Q: What surface of the target does this binder cover?

A: A mostly helical patch of aromatic side chains and leucines, bordered by positive charges, on a DAGKc domain-containing protein from Ligilactobacillus. All structures and binding effects here are computed, not measured.

Q: The target sequence is: MSPHYHFIINPVAGSEHAKIVWPKLRQILQTRNISYSFDESRYPGHTEKLCRQYALNHPQAVIVLLGGDGTLHEAVNGLHKETKVSATLAYIPCGSGNDFARGLSIPADPVKALDRILAAKAPRLVDIGHYTEKFRNESAFFTNNIGIGFDAQIVYLTNHSPLKKWLNKYHLGFLSYAALFFKALKKQPTFKLEVTSPKGHQVFEQAFLCTTTNHPYFGGGVNLMPTAKINDGKLDLVVIEKKRTWPFLRLFLLMILPGHFHIFSRRVHHLQAPKLKLAVSSAEHGQADGEEMGTKPFEISFSINQQAFLY

The 68-residue minibinder, our first parent, is: MTPEEAAERVLRWIFEKYPDGVIRFRYIEEAARELGFTAEEYFLAIVWIIKNRPKEIKVDLKDLDFDD

Backbone model:
Amino acid sequence: MSPHYHFIINPVAGSEHAKIVWPKLRQILQTRNISYSFDESRYPGHTEKLCRQYALNHPQAVIVLLGGDGTLHEAVNGLHKETKVSATLAYIPCGSGNDFARGLSIPADPVKALDRILAAKAPRLVDIGHYTEKFRNESAFFTNNIGIGFDAQIVYLTNHSPLKKWLNKYHLGFLSYAALFFKALKKQPTFKLEVTSPKGHQVFEQAFLCTTTNHPYFGGGVNLMPTAKINDGKLDLVVIEKKRTWPFLRLFLLMILPGHFHIFSRRVHHLQAPKLKLAVSSAEHGQADGEEMGTKPFEISFSINQQAFLY
Amino acid sequence: MTPEEAAERVLRWIFEKYPDGVIRFRYIEEAARELGFTAEEYFLAIVWIIKNRPKEIKVDLKDLDFDD
């Protein structure tokens, strides 16, 4: 009859922006006499546990996540790992990246996002990715993307480079993105990538960026593949080869300019599939939904699952 | 060299060679190569131009693989 909404809040999301947002949303819920409950996450991985436990106890649950891409990542894994537990999710973005919200066209304004959730008539099925990686002995679900190579190198350098710390010390933060980009360009080698899908087997001898994506966006709003859809039962693999620095830099600059002309380049390879397998014999950086996977070879398989969302 | 100094050198080169006053994306790369810029200096120049004169850059399919 009248729906009940269970909120799971990550209070540290968006440099603690969620702490400011949640009281405002709570007031709206109370004013509109909406039935709700809530939990707050207290540590990394807690959202996964909270989400799973609530869904186990409430078979028709609607769980609203207030946080960033990491909060969403944990919730999806809570519902799908081991034995799938059924629940409807909703997402109010309050993080720094929020690429999943962009992929679903969820409003960035938390109040407008809440209004859309409360007005939604029925949940819709959204694709989520699943991967199994041999050398890390790891299986998980992802909402955004899995990257091997250049984009993962940027994630690694962002987390570990003293150059970023040094530039921030001198209030030169805008230069840190450029410096990390070029450091990644210098450090990231090309690598041999083998791709297996229902369409066959392909080999890229000079892969530089290899991203398996669920929707168009990565890196906090960069439109990697404008034609990627989050509900077509397919993942999009984007491989960019690099022979020379200038053509790669050109493609990256075209990616951030309007028009997205990079997709017409012969160096940008695009494959859609419901399942695919990637093999990389060299040790390369990996990233999953913006988190480091470490530096090892890859033998990684992908498939699609579905999750009901209100949006 | 600063991003602004790099950009000014690129723009001066473009307008001397292409007097119609149109900044095409490929002209920026051409200028950088002819001026002997490193990839870093080219990046500084084009990012400054994108940031400060974003509506003036013209992009089309000729800007893709033109020296591939």
């Amino acid at each position: 009859m009248s729906p009940h909404y269970h909120f799971i809040i990550n209070p540290v999301a968006g440099s603690e922006h969620a702490k400011i947002v949640w009281p405002k949303l709570r007031q709206i819920l109370q004013t509109r006499n909406i039935s709700y409950s809530f939990d707050e996450s207290r540590y990394p991985g807690h959202t996964e546990k909270l989400c799973r436990q609530y869904a186990l106890n409430h078979p028709q649950a609607v769980i609203v996540l207030l946080g960033g891409d990491g909060t969403l990542h944990e919730a999806v894994n809570g519902l799908h790992k081991e034995t799938k537990v059924s629940a409807t999710l909703a997402y109010i973005p309050c993080g720094s990246g929020n690429d999943f919200a962009r992929g679903l066209s969820i409003p960035a304004d938390p109040v407008k996002a809440l209004d859309r959730i409360l007005a939604a008539k029925a949940p819709r099925l959204v694709d989520i990715g699943h991967y199994t990686e041999k050398f890390r002995n790891e299986s998980a679900f992802f909402t955004n993307n899995i990257g091997i190579g250049f984009d993962a190198q940027i994630v690694y350098l962002t987390n570990h480079s003293p150059l970023k710390k040094w530039l921030n010390k001198y209030h030169l933060g805008f230069l840190s993105y450029a410096a990390l980009f070029f450091k990644a360009l210098k450090k990231q080698p090309t690598f041999k990538l083998e791709v297996t899908s229902p369409k066959g087997h392909q080999v890229f001898e000079q892969a530089f960026l290899c991203t398996t994506t669920n929707h168009p966006y990565f890196g906090g709003g960069v439109n990697l593949m404008p034609t990627a859809k989050i509900n077509d039962g397919k993942l999009d693999l984007v491989v960019i080869e690099k022979k020379r620095t200038w053509p790669f830099l050109r493609l990256f600059l075209l990616m951030i300019l309007p028009g997205h002309f990079h997709i017409f380049s012969r160096r940008v390879h695009h494959l859609q599939a419901p399942k695919l397998k990637l093999a990389v014999s060299s040790a390369e950086h990996g990233q999953a939904d913006g988190e480091e996977m470490g530096t090892k070879p890859f033998e990684i398989s992908f498939s699609i699952n579905q999750q009901a969302f209100l949006y | 060299m600063t991003p602004e100094e790099a950009a000014e050198r690129v723009l001066r080169w473009i307008f001397e060679k292409y007097p119609d006053g149109v900044i095409r994306f490929r002209y920026i790369e051409e200028a950088a190569r002819e001026l002997g810029f490193t990839a870093e200096e080219y990046f500084l120049a084009i990012v400054w131009i994108i940031k400060n004169r974003p509506k003036e850059i013209k992009v089309d399919l000729k800007d893709l693989d033109f020296d591939d």

Binder I50, in helix 3, rests against target L257, while loop residue D63 grazes target R250 and L254. Does I50D+D63Q send binding up, down or flat?

A: Sharply down, in the prediction. No reliable pose emerges. A charge beside leucine may be costly, but the two edits cannot be separated.

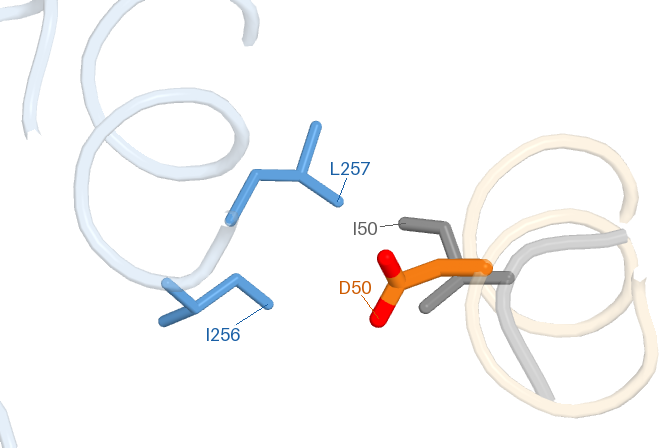
I50D on the parent's pose near target I256 and L257, with the old side chain gray, the new orange and target residues blue. Dashes in these pictures mark polar contacts in a single prediction; the discussion ignores those that don't recur across predictions.

Q: Binder E29, in helix 2, touches target W246 and forms a salt bridge with R250. Does E29K make a weaker binder?

A: Yes, predicted to be far weaker. Its placement is uncertain, but lysine probably turns attraction to R250 into repulsion.

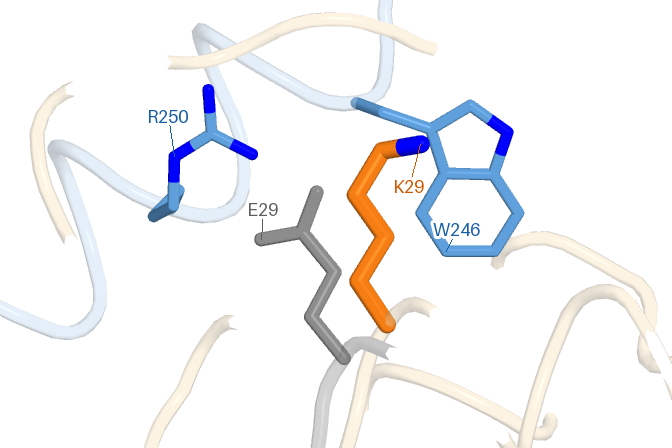
E29K beside target W246 and R250.

Q: In helix 3, binder Y42 and F43 share target L249 and L253. Y42 also meets W246, and F43 meets A178, F181 and F182. Is Y42H+F43W a good or bad idea?

A: Bad; predicted binding plunges, with no dependable pose. Histidine may be too polar for this oily patch, tryptophan too bulky, or both.

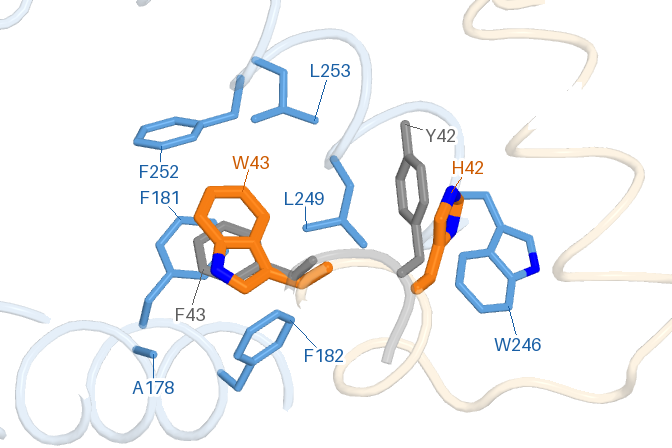
Y42H+F43W among target F181, F182, W246, L249 and L253.

Q: Like E29, binder loop residue F66 contacts target R250. Would E29L+F66E give me a better binder?

A: No, a worse one is expected, and its pose is unresolved. Both replacements of E29 remove the acid that pairs with R250, a plausible shared cause, though F66E may contribute.

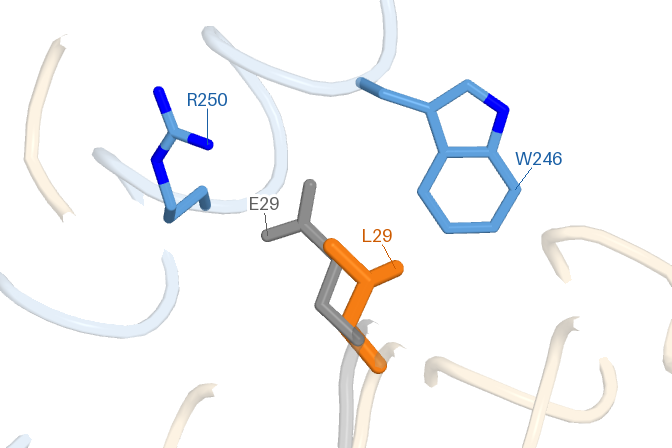
E29L near target W246 and R250.

Q: Binder F43 sits in the hydrophobic patch, and D63 at the interface's fringe. Would F43M+D63V lose grip?

A: Yes, its modelled grip loosens, leaving no trustworthy pose. The patch may prefer phenylalanine's shape to methionine or tryptophan, but neither mutant isolates that.

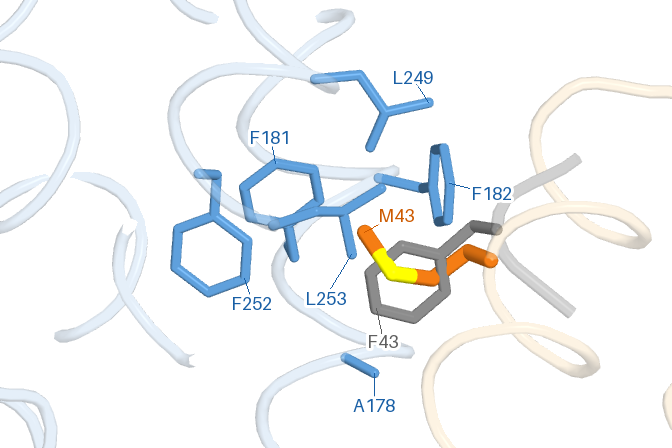
F43M facing target A178, F181, F182 and L249.

Q: In the binder's tail, L64 touches target F261 and F264 and makes a backbone hydrogen bond to R250, which also pairs with binder D67. Is L64V+D67N worth synthesizing?

A: Likely so: predicted binding improves greatly, and this becomes the parent. V64 meets target L254, while N67 only brushes P247 and R250. Binder K51 gains target F174 and binder V59 gains L257, though some W246 contacts lapse. The tail may settle more comfortably, through either edit.

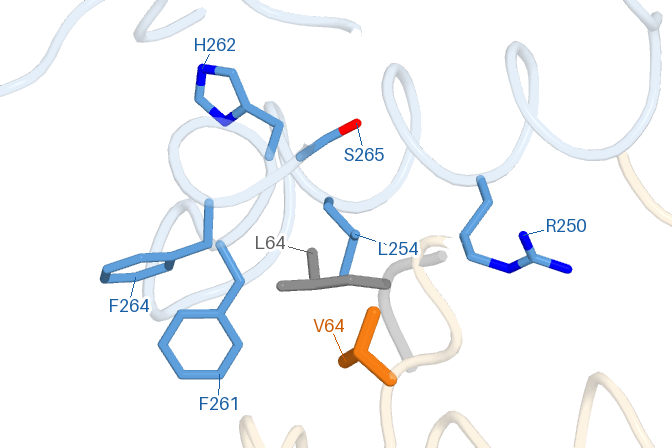
L64V amid target R250, L254, F261 and F264.

Q: Binder R26, in helix 2, has no lasting target contact, and E40, in helix 3, touches target F182. Up, down or flat for R26K+E40Y?

A: Up, by prediction, making this the parent. Y40 meets target A178 and F182, and binder A39 gains F182. K26 still has no stable partner. An aromatic ring plausibly suits this nonpolar spot, though the credit cannot be divided.

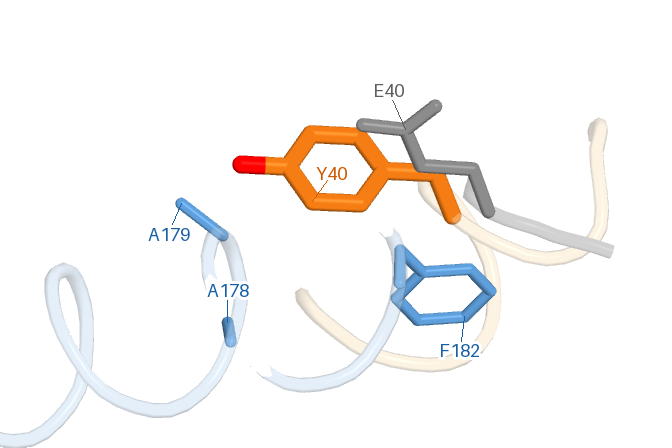
E40Y beside target A178, A179 and F182.

Q: Binder F25, in helix 2, spans target R250, L253, L254 and L257, while K51, in helix 3, touches target F174. Does F25L+K51E weaken binding?

A: Yes, the computed loss is large. L25 keeps only L257, and E51 loses F174. Shorter side chains probably leave hydrophobic surface uncovered.

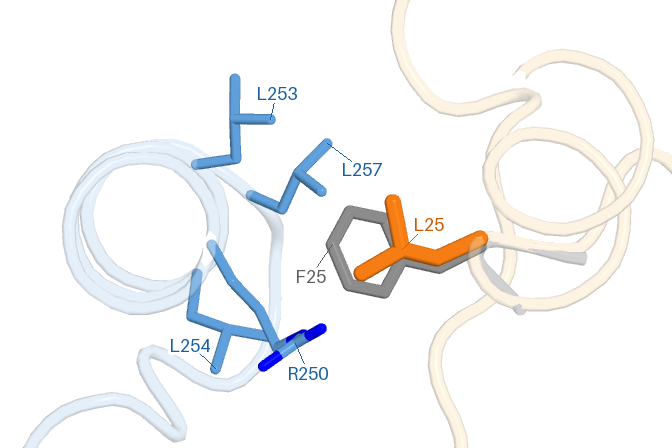
F25L near target R250, L253, L254 and L257.

Q: Binder L44, in helix 3, skims target A178, and V64 leans on target L254. Good idea or bad, L44M+V64S?

A: Bad; expected binding drops steeply, and the mutant cannot be placed reliably. Polar serine may suit L254 poorly, although methionine could also matter.

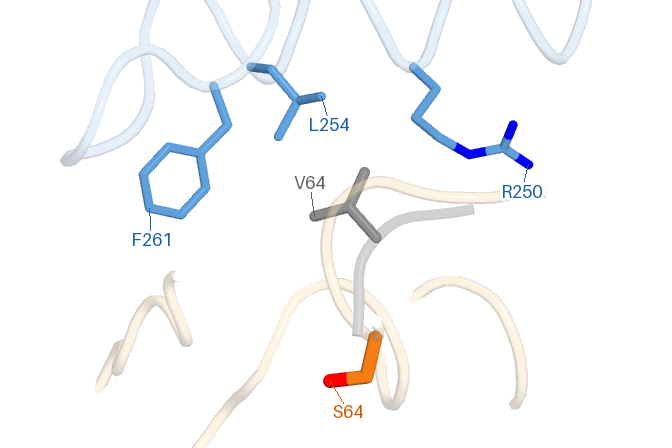
V64S on the parent's pose near target R250, L254 and F261.

Q: Binder I46, in helix 3, lies against target L253. Would ordering I46L get me a better binder?

A: No, a much worse one is predicted. L46 still touches L253, but binder Y40, K51 and D68 lose packing against target A178, F174 and R267, respectively. Different branching may nudge the whole binder out of position.

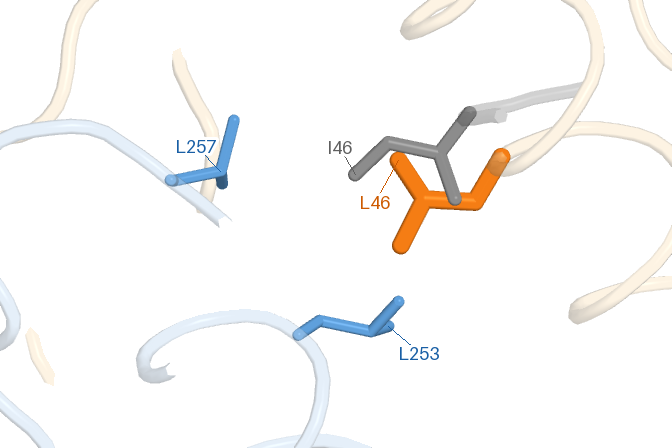
I46L beside target L253 and L257.

Q: In the tail, binder L61 touches target F261 and F264. Binder D68 contacts target K243 and R244 and forms a salt bridge with R267. Would L61I+D68R lose grip?

A: Yes, its predicted grip loosens greatly. I61 keeps both phenylalanines, while R68 trades the old contacts for a backbone hydrogen bond to target R250. Positive charge probably suits this basic rim poorly, but L61I may share the blame.

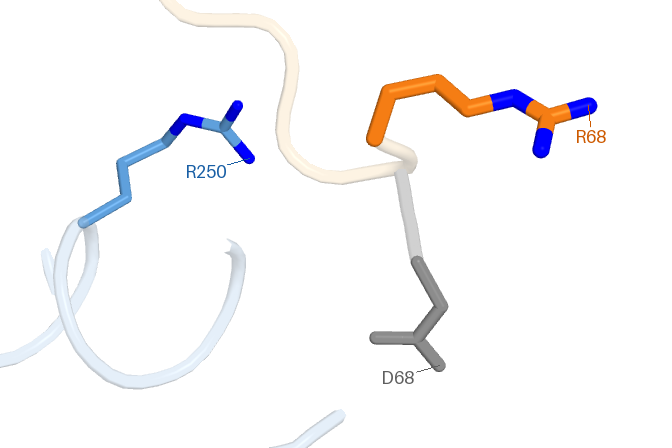
D68R near target R250, with the parent laid onto the mutant's pose.

Q: Binder A39, in helix 3, touches target F182 and W246, and tail residue D65 makes a backbone hydrogen bond to target R250. Is A39D+D65Y worth making?

A: No, it is expected to bind far worse. D39 keeps both neighbors, Y65 shifts to target R266, and binder F66 loses target F264 and S265. An acid between aromatic rings or a displaced tail could explain it.

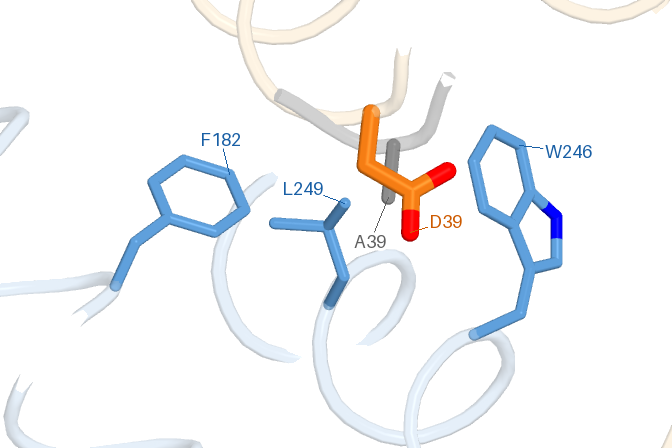
A39D among target F182, W246 and L249.

Q: Back to binder I46, against target L253. Up, down or flat for I46G?

A: Up, as modelled, and it becomes the parent. G46 hardly reaches L253, and binder F43 loses that contact, but binder E29, A32 and R33 all gain target W246. Given leucine's result, fit seems to matter more here than hydrophobicity: removing the side chain may let helix 2 settle closer.

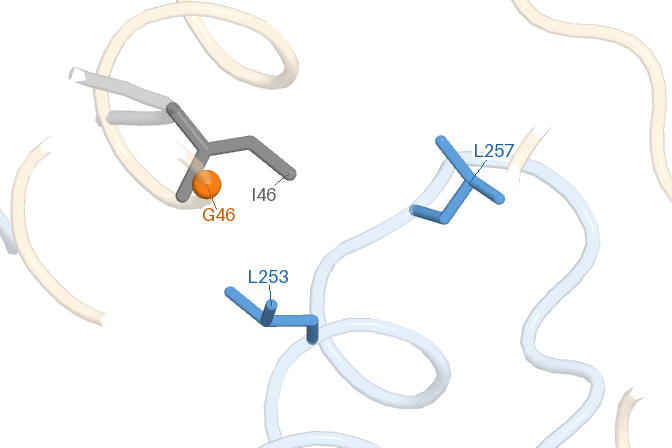
I46G beside target L253 and L257.

Q: Binder R33 touches target W246 and sits near the like charge of R250, which now forms a salt bridge with binder D68. Is R33D+D68S a weaker binder?

A: Not weaker, just about equivalent in the prediction, so the parent stays. D33 only grazes W246, and S68 hydrogen-bonds to R250. Relieved repulsion might offset the diminished contacts.

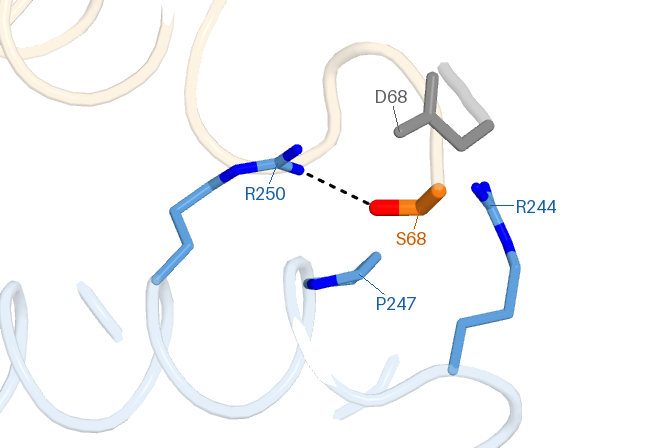
D68S near target R244, P247 and R250.

Q: Which design comes out best?

A: The one carrying R26K+E40Y+I46G+L64V+D67N. It is predicted to bind far better than the start, with a confidently modelled interface.

Its sequence is: MTPEEAAERVLRWIFEKYPDGVIRFKYIEEAARELGFTAYEYFLAGVWIIKNRPKEIKVDLKDVDFND

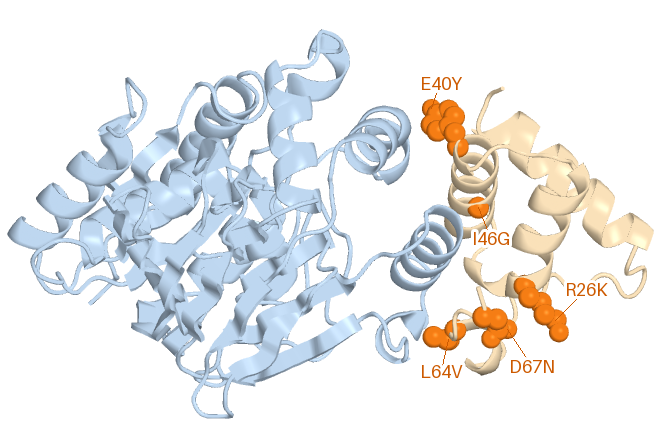
The final complex, with the target pale blue, the binder pale orange and side chains that differ from the start as orange spheres.

Q: So what does this target want from a binder?

A: The predictions favor aromatic binder residues F25, Y42 and F43 over the target patch formed by F181, W246, L249, L253 and L254. Around them sit nonpolar I50 against target L257, L61 against F261 and V64 against L254, though most of this evidence comes from paired edits. Tyrosine at binder position 40 also appears welcome beside target F182.

Single edits give the clearest guidance: the predictions favor glutamate over lysine at 29, facing target R250, and glycine over isoleucine or especially leucine at 46. Less certainly, they argue against acids at 39 and 50, arginine at 68, serine at 64, and shrinking or reshaping the central aromatics.